Student: The target is the RT0821/Lpp0805 family surface protein from Variovorax: MLTGSLAGAAPGSVAARAMDDSDRRHAASALEASPDGQASAWRNRETGDSFVFTPTRSFDQRGARCRDFRLEVTVGERPDSIGGSACRQADGAWRISG

The starting binder is an antibody Fv: VH: QVQLLESGAELARPGASVKLSCKASGYNFAGSSIQWVRQRPGQGLEWIGAIRVGLGTTRYSQKFKGKATLTADTSSSTASMQLSSLASEDSAVYYCARESSEDYYWGQGTSVTVSS VL: DIQMTQSPSSLSASLGGKVTITCKANQDILNLLAWYQHKPGKGPRLLIYYSSTLHSGISSRFSGSGSGRDYSFSISNLEPEDAATYYCLQDLKGTFTFGGGTKLEIK

The two are predicted to dock like this:
């Protein structure tokens, strides 16, 4: 599960508001298993929103596995893209750090 | 039971407009998306566009921009597609479909015939 | 828009046999590909999504595979009810494109 706020997104960003829990689970799965640079895509069948999630860099911080990522979201015909970072927690969840 | 009831057959002349409707029942219409697809005689399926009902946001195939206009009315649980500037190439069966996390449900189709 | 090339356009096969249909995209569609069955007078029926995931209630005689640009769909142990037209559909980034279709006849 990917937790935390995408607060680094621009005000009014569609990407920051689009993800439900299902989308956050897809993103966490990509953070757990996808190689750096490999995009994962899904469409939320309840909302119709489309996502492309790409981990971009992996690193350690204070013993935790961390990754930078890019998230592309399309709501209707409005694409939006944000970058962020997340670190793996002791319980196996991924938490957004910035 | 999820149901999509499409409007009846349309006969139109070139240059006219028609409005097709798709009435939904048996689920939360306001939280869903409705897709529109057509099939011309002897041809394959073509995606026209989609509307996210609660937000009113639309997406269109490039081919159908300016041809199709999608709307939805949550109070009547009805999605609509207006087809403008009809030509003989627009004669087809038009389908609406509801997409959900668990299933797809398709209407039976509406026949539109454009003849001079 | 993404383009999908589906082949063959028609196919004839015997009961109990196996058929394979292919779709090729003009760009990577990241496994966002579905397979539909369409019979006259009915709406299309979803069989497979996300390249290889069998939709609920669909026989395991249907299968899908592929990645990137190249995708395949197979029906094993053909039954009379399998006579239909089959379509692939891509839905990357909210734009949808059907392949040209494959008409399957059972002889």

How does it sit?

Tutor: Structures and binding changes here are all computed predictions, not measurements. Numbering is sequential along each chain; binder residues carry HC (heavy chain) or LC (light chain), and unprefixed residues are the target's.

Target R43 is surrounded, forming salt bridges with HC E99 and LC D91, hydrogen bonding to HC Y104 and resting against LC F96. HC S100 and HC S101 hydrogen bond to R45 and E46. HC R52, HC K65 and LC K93 pair with the acids D49, E77 and E72, while LC L30 and LC L32 cover A41.

Student: Take HC R to Y at position 59, HC S to E at 100 and LC L to F at 30. Does that variant bind more tightly?

Tutor: No, it is predicted to bind far less tightly. In the start, HC R59 lies against G76 and E77, the HC S100 backbone bonds to R45, and LC L30 touches A39 and A41. The variant cannot be placed reliably, so no single swap takes the blame. The start remains the parent, the best design so far, on which each step builds.

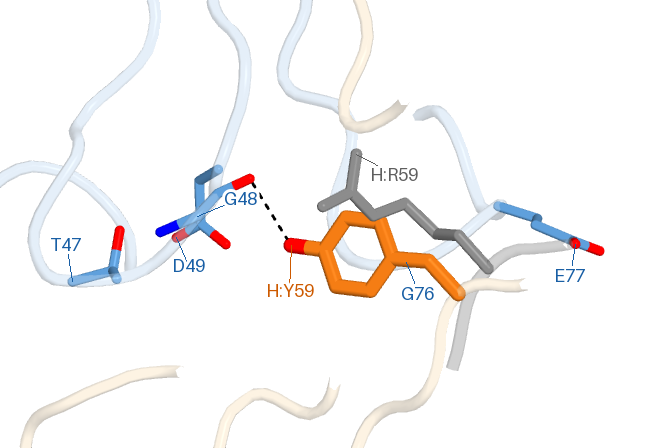
HC R to Y at position 59 near G76 and E77, with the old side chain gray, the new orange and target residues blue. Only one of the repeated predictions is pictured each time, with dashes for its possible hydrogen bonds; the discussion ignores those that don't recur across predictions.

Student: Do LC Y to H at position 50, L to T at 92 and F to L at 96 reduce affinity?

Tutor: Yes, predicted affinity falls sharply. In the parent, LC Y50 and LC L92 only graze A41, and LC F96 leans on R43. Without a dependable bound arrangement, the cause stays open.

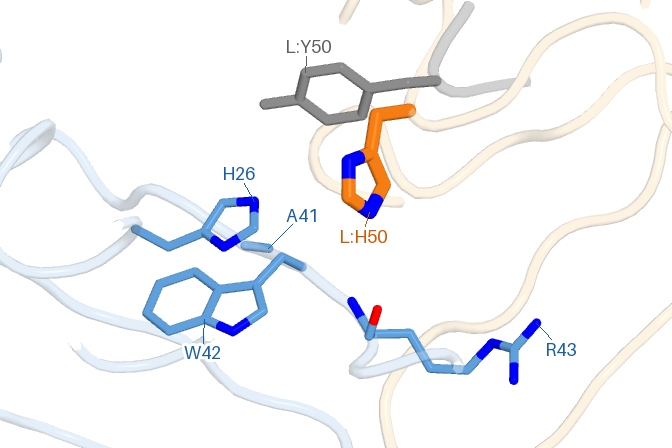
LC Y to H at position 50, with H26, A41 and W42.

Student: Which way do HC T to E at position 57, HC T to V at 58 and LC Y to T at 50 move binding?

Tutor: Predicted binding stays about level, so the parent stands. HC E57 keeps the G76 contact and adds V75, HC 58 remains peripheral, and LC T50 loses a faint touch on A41. A hydrogen bond to the T47 backbone passes from HC R52 to HC S33, perhaps an even trade.

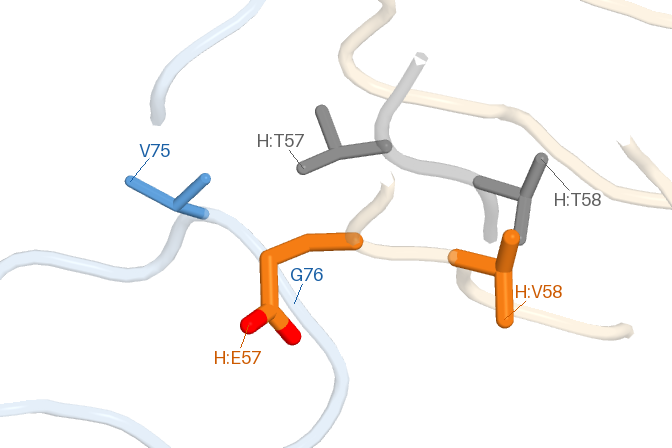
HC T to E at position 57 and T to V at 58, with V75 and G76.

Student: Is binding tighter with HC R to Y at position 52 and S to A at 101?

Tutor: No, it is modelled as far weaker, with no trustworthy placement. Tyrosine cannot replace the HC R52 salt bridge to D49, and alanine lacks the hydroxyl that HC S101 offers E46. Either loss could matter.

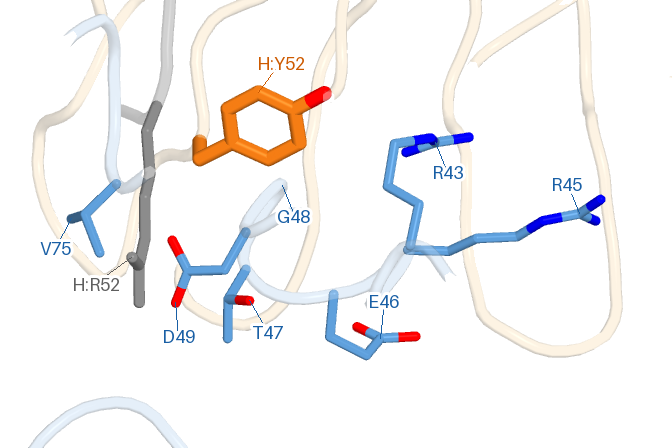
HC R to Y at position 52, with T47 and D49.

Student: Do HC E to D at position 99 and LC F to S at 96 cost affinity?

Tutor: No, computed affinity seems steady, and the parent stays. The shorter HC D99 forms its salt bridge with R45 instead of R43, and LC S96 scarcely reaches R43. HC S33 gains contacts with E46 and T47 as HC S101 loses some with E46. The LC 96 ring looks dispensable here.

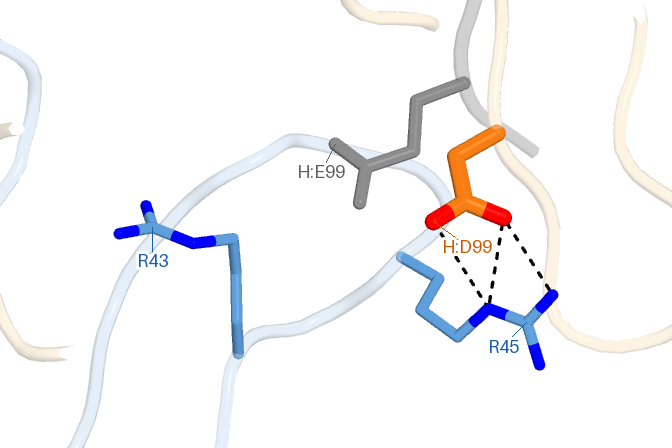
HC E to D at position 99, with R43 and R45.

Student: Where does binding go with HC Y to Q at position 104 and LC K to S at 93?

Tutor: It is predicted to stay put, and neither swap is kept. The HC Y104 bond to R43 disappears, as do the LC K93 contacts with V52 and E72. New packing of HC R52 and HC T57 against V75 may compensate.

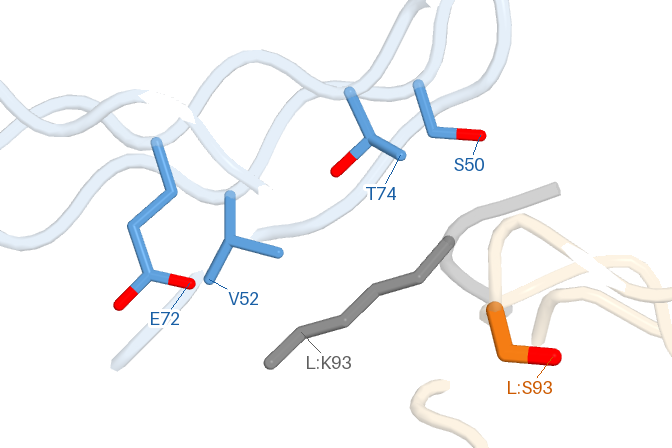
LC K to S at position 93, with V52 and E72.

Student: Do HC R to K at position 59, HC S to K at 101 and LC L to F at 32 tighten binding?

Tutor: No, expected binding is much weaker, and the Fv finds no clear seat. Lysine removes the HC S101 hydroxyl that bonds to E46, and phenylalanine may crowd A41 and W42, where LC L32 sits. The HC R59 contact with G76 and E77 could suffer too.

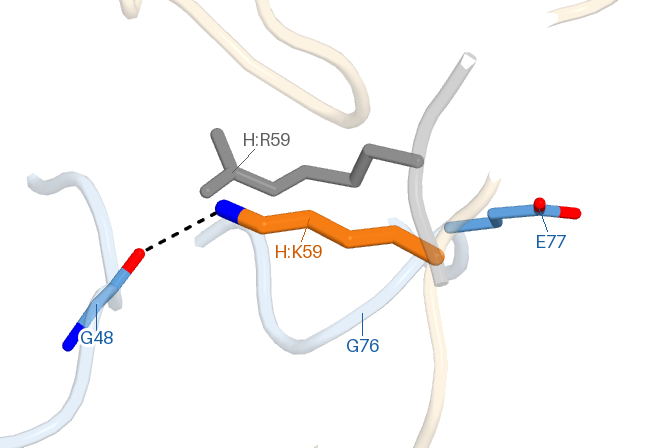
HC R to K at position 59, with G48, G76 and E77.

Student: Does affinity drop with HC S to T at position 33 and LC F to Q at 96?

Tutor: No, predicted affinity increases, and this becomes the parent. HC T33 skims T47, much as the serine does, while LC Q96 largely gives up the ring's packing against R43. HC R59 also ends up near the similarly charged R43. These contacts don't explain the gain.

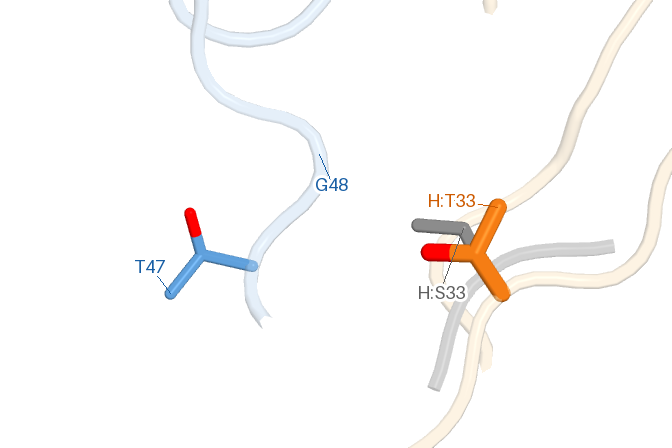
HC S to T at position 33, with T47 and G48.

Student: With LC L to F at position 32 and Y to W at 50, is binding tighter?

Tutor: No, far looser in the prediction, with no reliable complex. Both swaps enlarge side chains beside A41, so crowding is plausible. LC F32 has now appeared in two steep declines, though never alone.

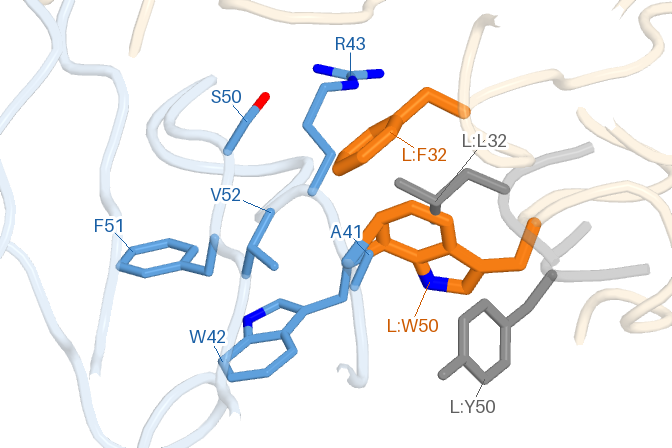
LC L to F at position 32 and Y to W at 50, with A41 and W42.

Student: In what direction do HC T to S at position 58 and LC K to A at 93 move binding?

Tutor: Steeply downward, as modelled. HC 58 still just brushes G76 and E77, while LC A93 forfeits the E72 salt bridge. That loss is a tempting explanation, but serine at LC 93 loses the same bridge in a neutral step. The different parent or accompanying swaps may matter.

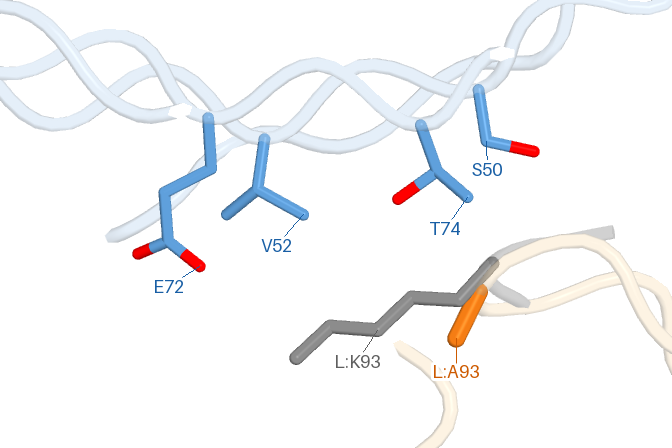
LC K to A at position 93, with S50, E72 and T74.

Student: Do HC T to K at position 58, LC L to Q at 32 and LC G to T at 94 reduce affinity?

Tutor: No, predicted affinity holds, and the parent is unchanged. HC K58 stays marginal, and LC Q32 still covers A41 and W42. LC T94 exchanges a backbone bond to S50 for contact with E77. New backbone bonds from LC D91 and LC K93 to R43 may offset its lost salt bridge with HC E99.

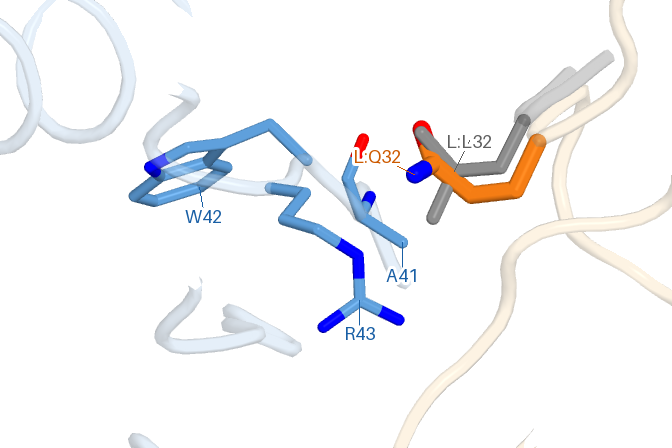
LC L to Q at position 32, with A41, W42 and R43.

Student: Does the variant with HC S to Y at position 101 and LC Y to W at 50 bind more tightly?

Tutor: No, less tightly by prediction. HC Y101 lies against R45 and E46 but loses the serine's hydrogen bonds to E46, and LC W50 reaches H26. Added packing may be a poor substitute for those bonds.

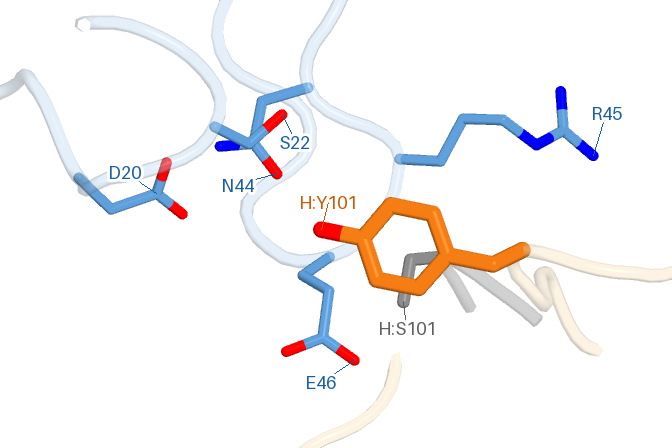
HC S to Y at position 101, with R45 and E46.

Student: Which way does binding move with HC R to H at position 59 and S to D at 100?

Tutor: Downward, in the prediction. HC H59 keeps its packing and adds a bond to the G76 backbone. HC D100 retains the backbone bond to R45 but brings negative charge near E46, so repulsion is a reasonable suspect.

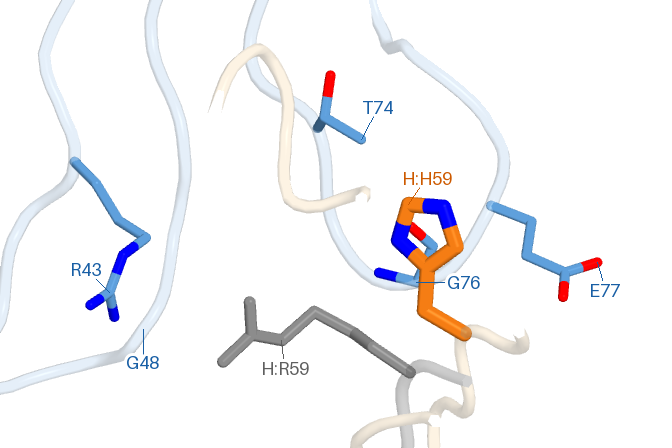
HC R to H at position 59, with R43, G76 and E77.

Student: Do HC G to R at position 31 and LC H to E at 55 lower affinity?

Tutor: No, computed affinity rises, and both swaps join the parent. HC R31, like the glycine, hardly meets E46. LC 55 goes from no lasting contact to a salt bridge with R45, which also gains a bond from the HC D103 backbone. Engaging R45 probably helps, though neither swap is isolated.

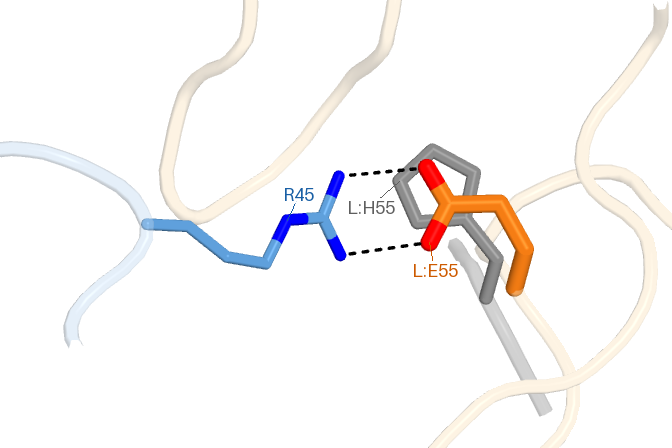
LC H to E at position 55, with R45.

Student: Is binding tighter after HC R to Q at position 52, HC E to I at 99 and LC L to I at 30?

Tutor: No, it is predicted to be far weaker, without a credible placement. Neutral residues cannot keep the salt bridges from HC R52 to D49 or from HC E99 to R43 and R45. Isoleucine at LC 30 may also fit A39 and A41 differently.

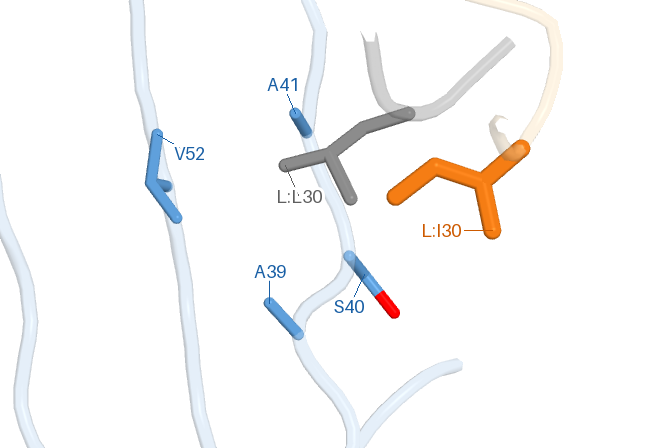
LC L to I at position 30, with A39 and A41.

Student: Where do LC L to V at position 32, Y to E at 50 and K to R at 93 take binding?

Tutor: Upward, as predicted, making this the parent. LC V32 keeps A41 but releases W42. LC Y50, by now resting on H26 and W42, gives way to a glutamate that hydrogen bonds to H26. LC R93 preserves the V52 and E72 contacts. The new bond may contribute, although R45 loses its HC E99 salt bridge and HC D103 bond.

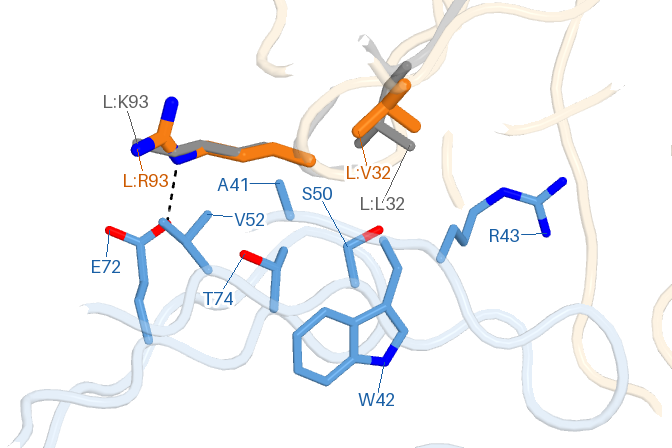
LC K to R at position 93 and L to V at 32, with A41, V52 and E72.

Student: Which design is best overall?

Tutor: That one, predicted to bind far better than the start. It carries HC R31 and T33, plus LC V32, E50, E55, R93 and Q96: VH: QVQLLESGAELARPGASVKLSCKASGYNFARSTIQWVRQRPGQGLEWIGAIRVGLGTTRYSQKFKGKATLTADTSSSTASMQLSSLASEDSAVYYCARESSEDYYWGQGTSVTVSS VL: DIQMTQSPSSLSASLGGKVTITCKANQDILNVLAWYQHKPGKGPRLLIYESSTLESGISSRFSGSGSGRDYSFSISNLEPEDAATYYCLQDLRGTQTFGGGTKLEIK

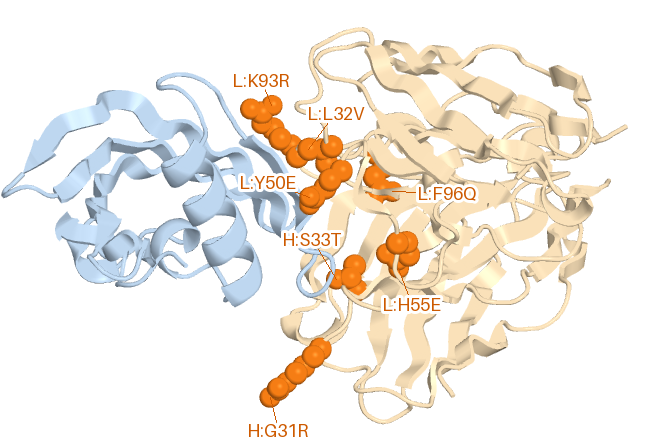
The final complex, with the target pale blue, the binder pale orange and side chains that differ from the start as orange spheres.

Student: What does this target want from a binder?

Tutor: The predictions favor matched charges: acids at HC 99, LC 91 and LC 55 for R43 and R45, and bases at HC 52, HC 65 and, less consistently, LC 93 for D49, E77 and E72. They also favor a hydrogen bond partner for H26 at LC 50, modest aliphatic side chains at LC 30 and 32 over A41, arginine at HC 59, and serines at HC 100 and 101.

They disfavor neutralizing HC 52, acids at HC 100, bulk at HC 101, phenylalanine at LC 32 and tryptophan at LC 50. Because the swaps come in groups, each preference remains an inference.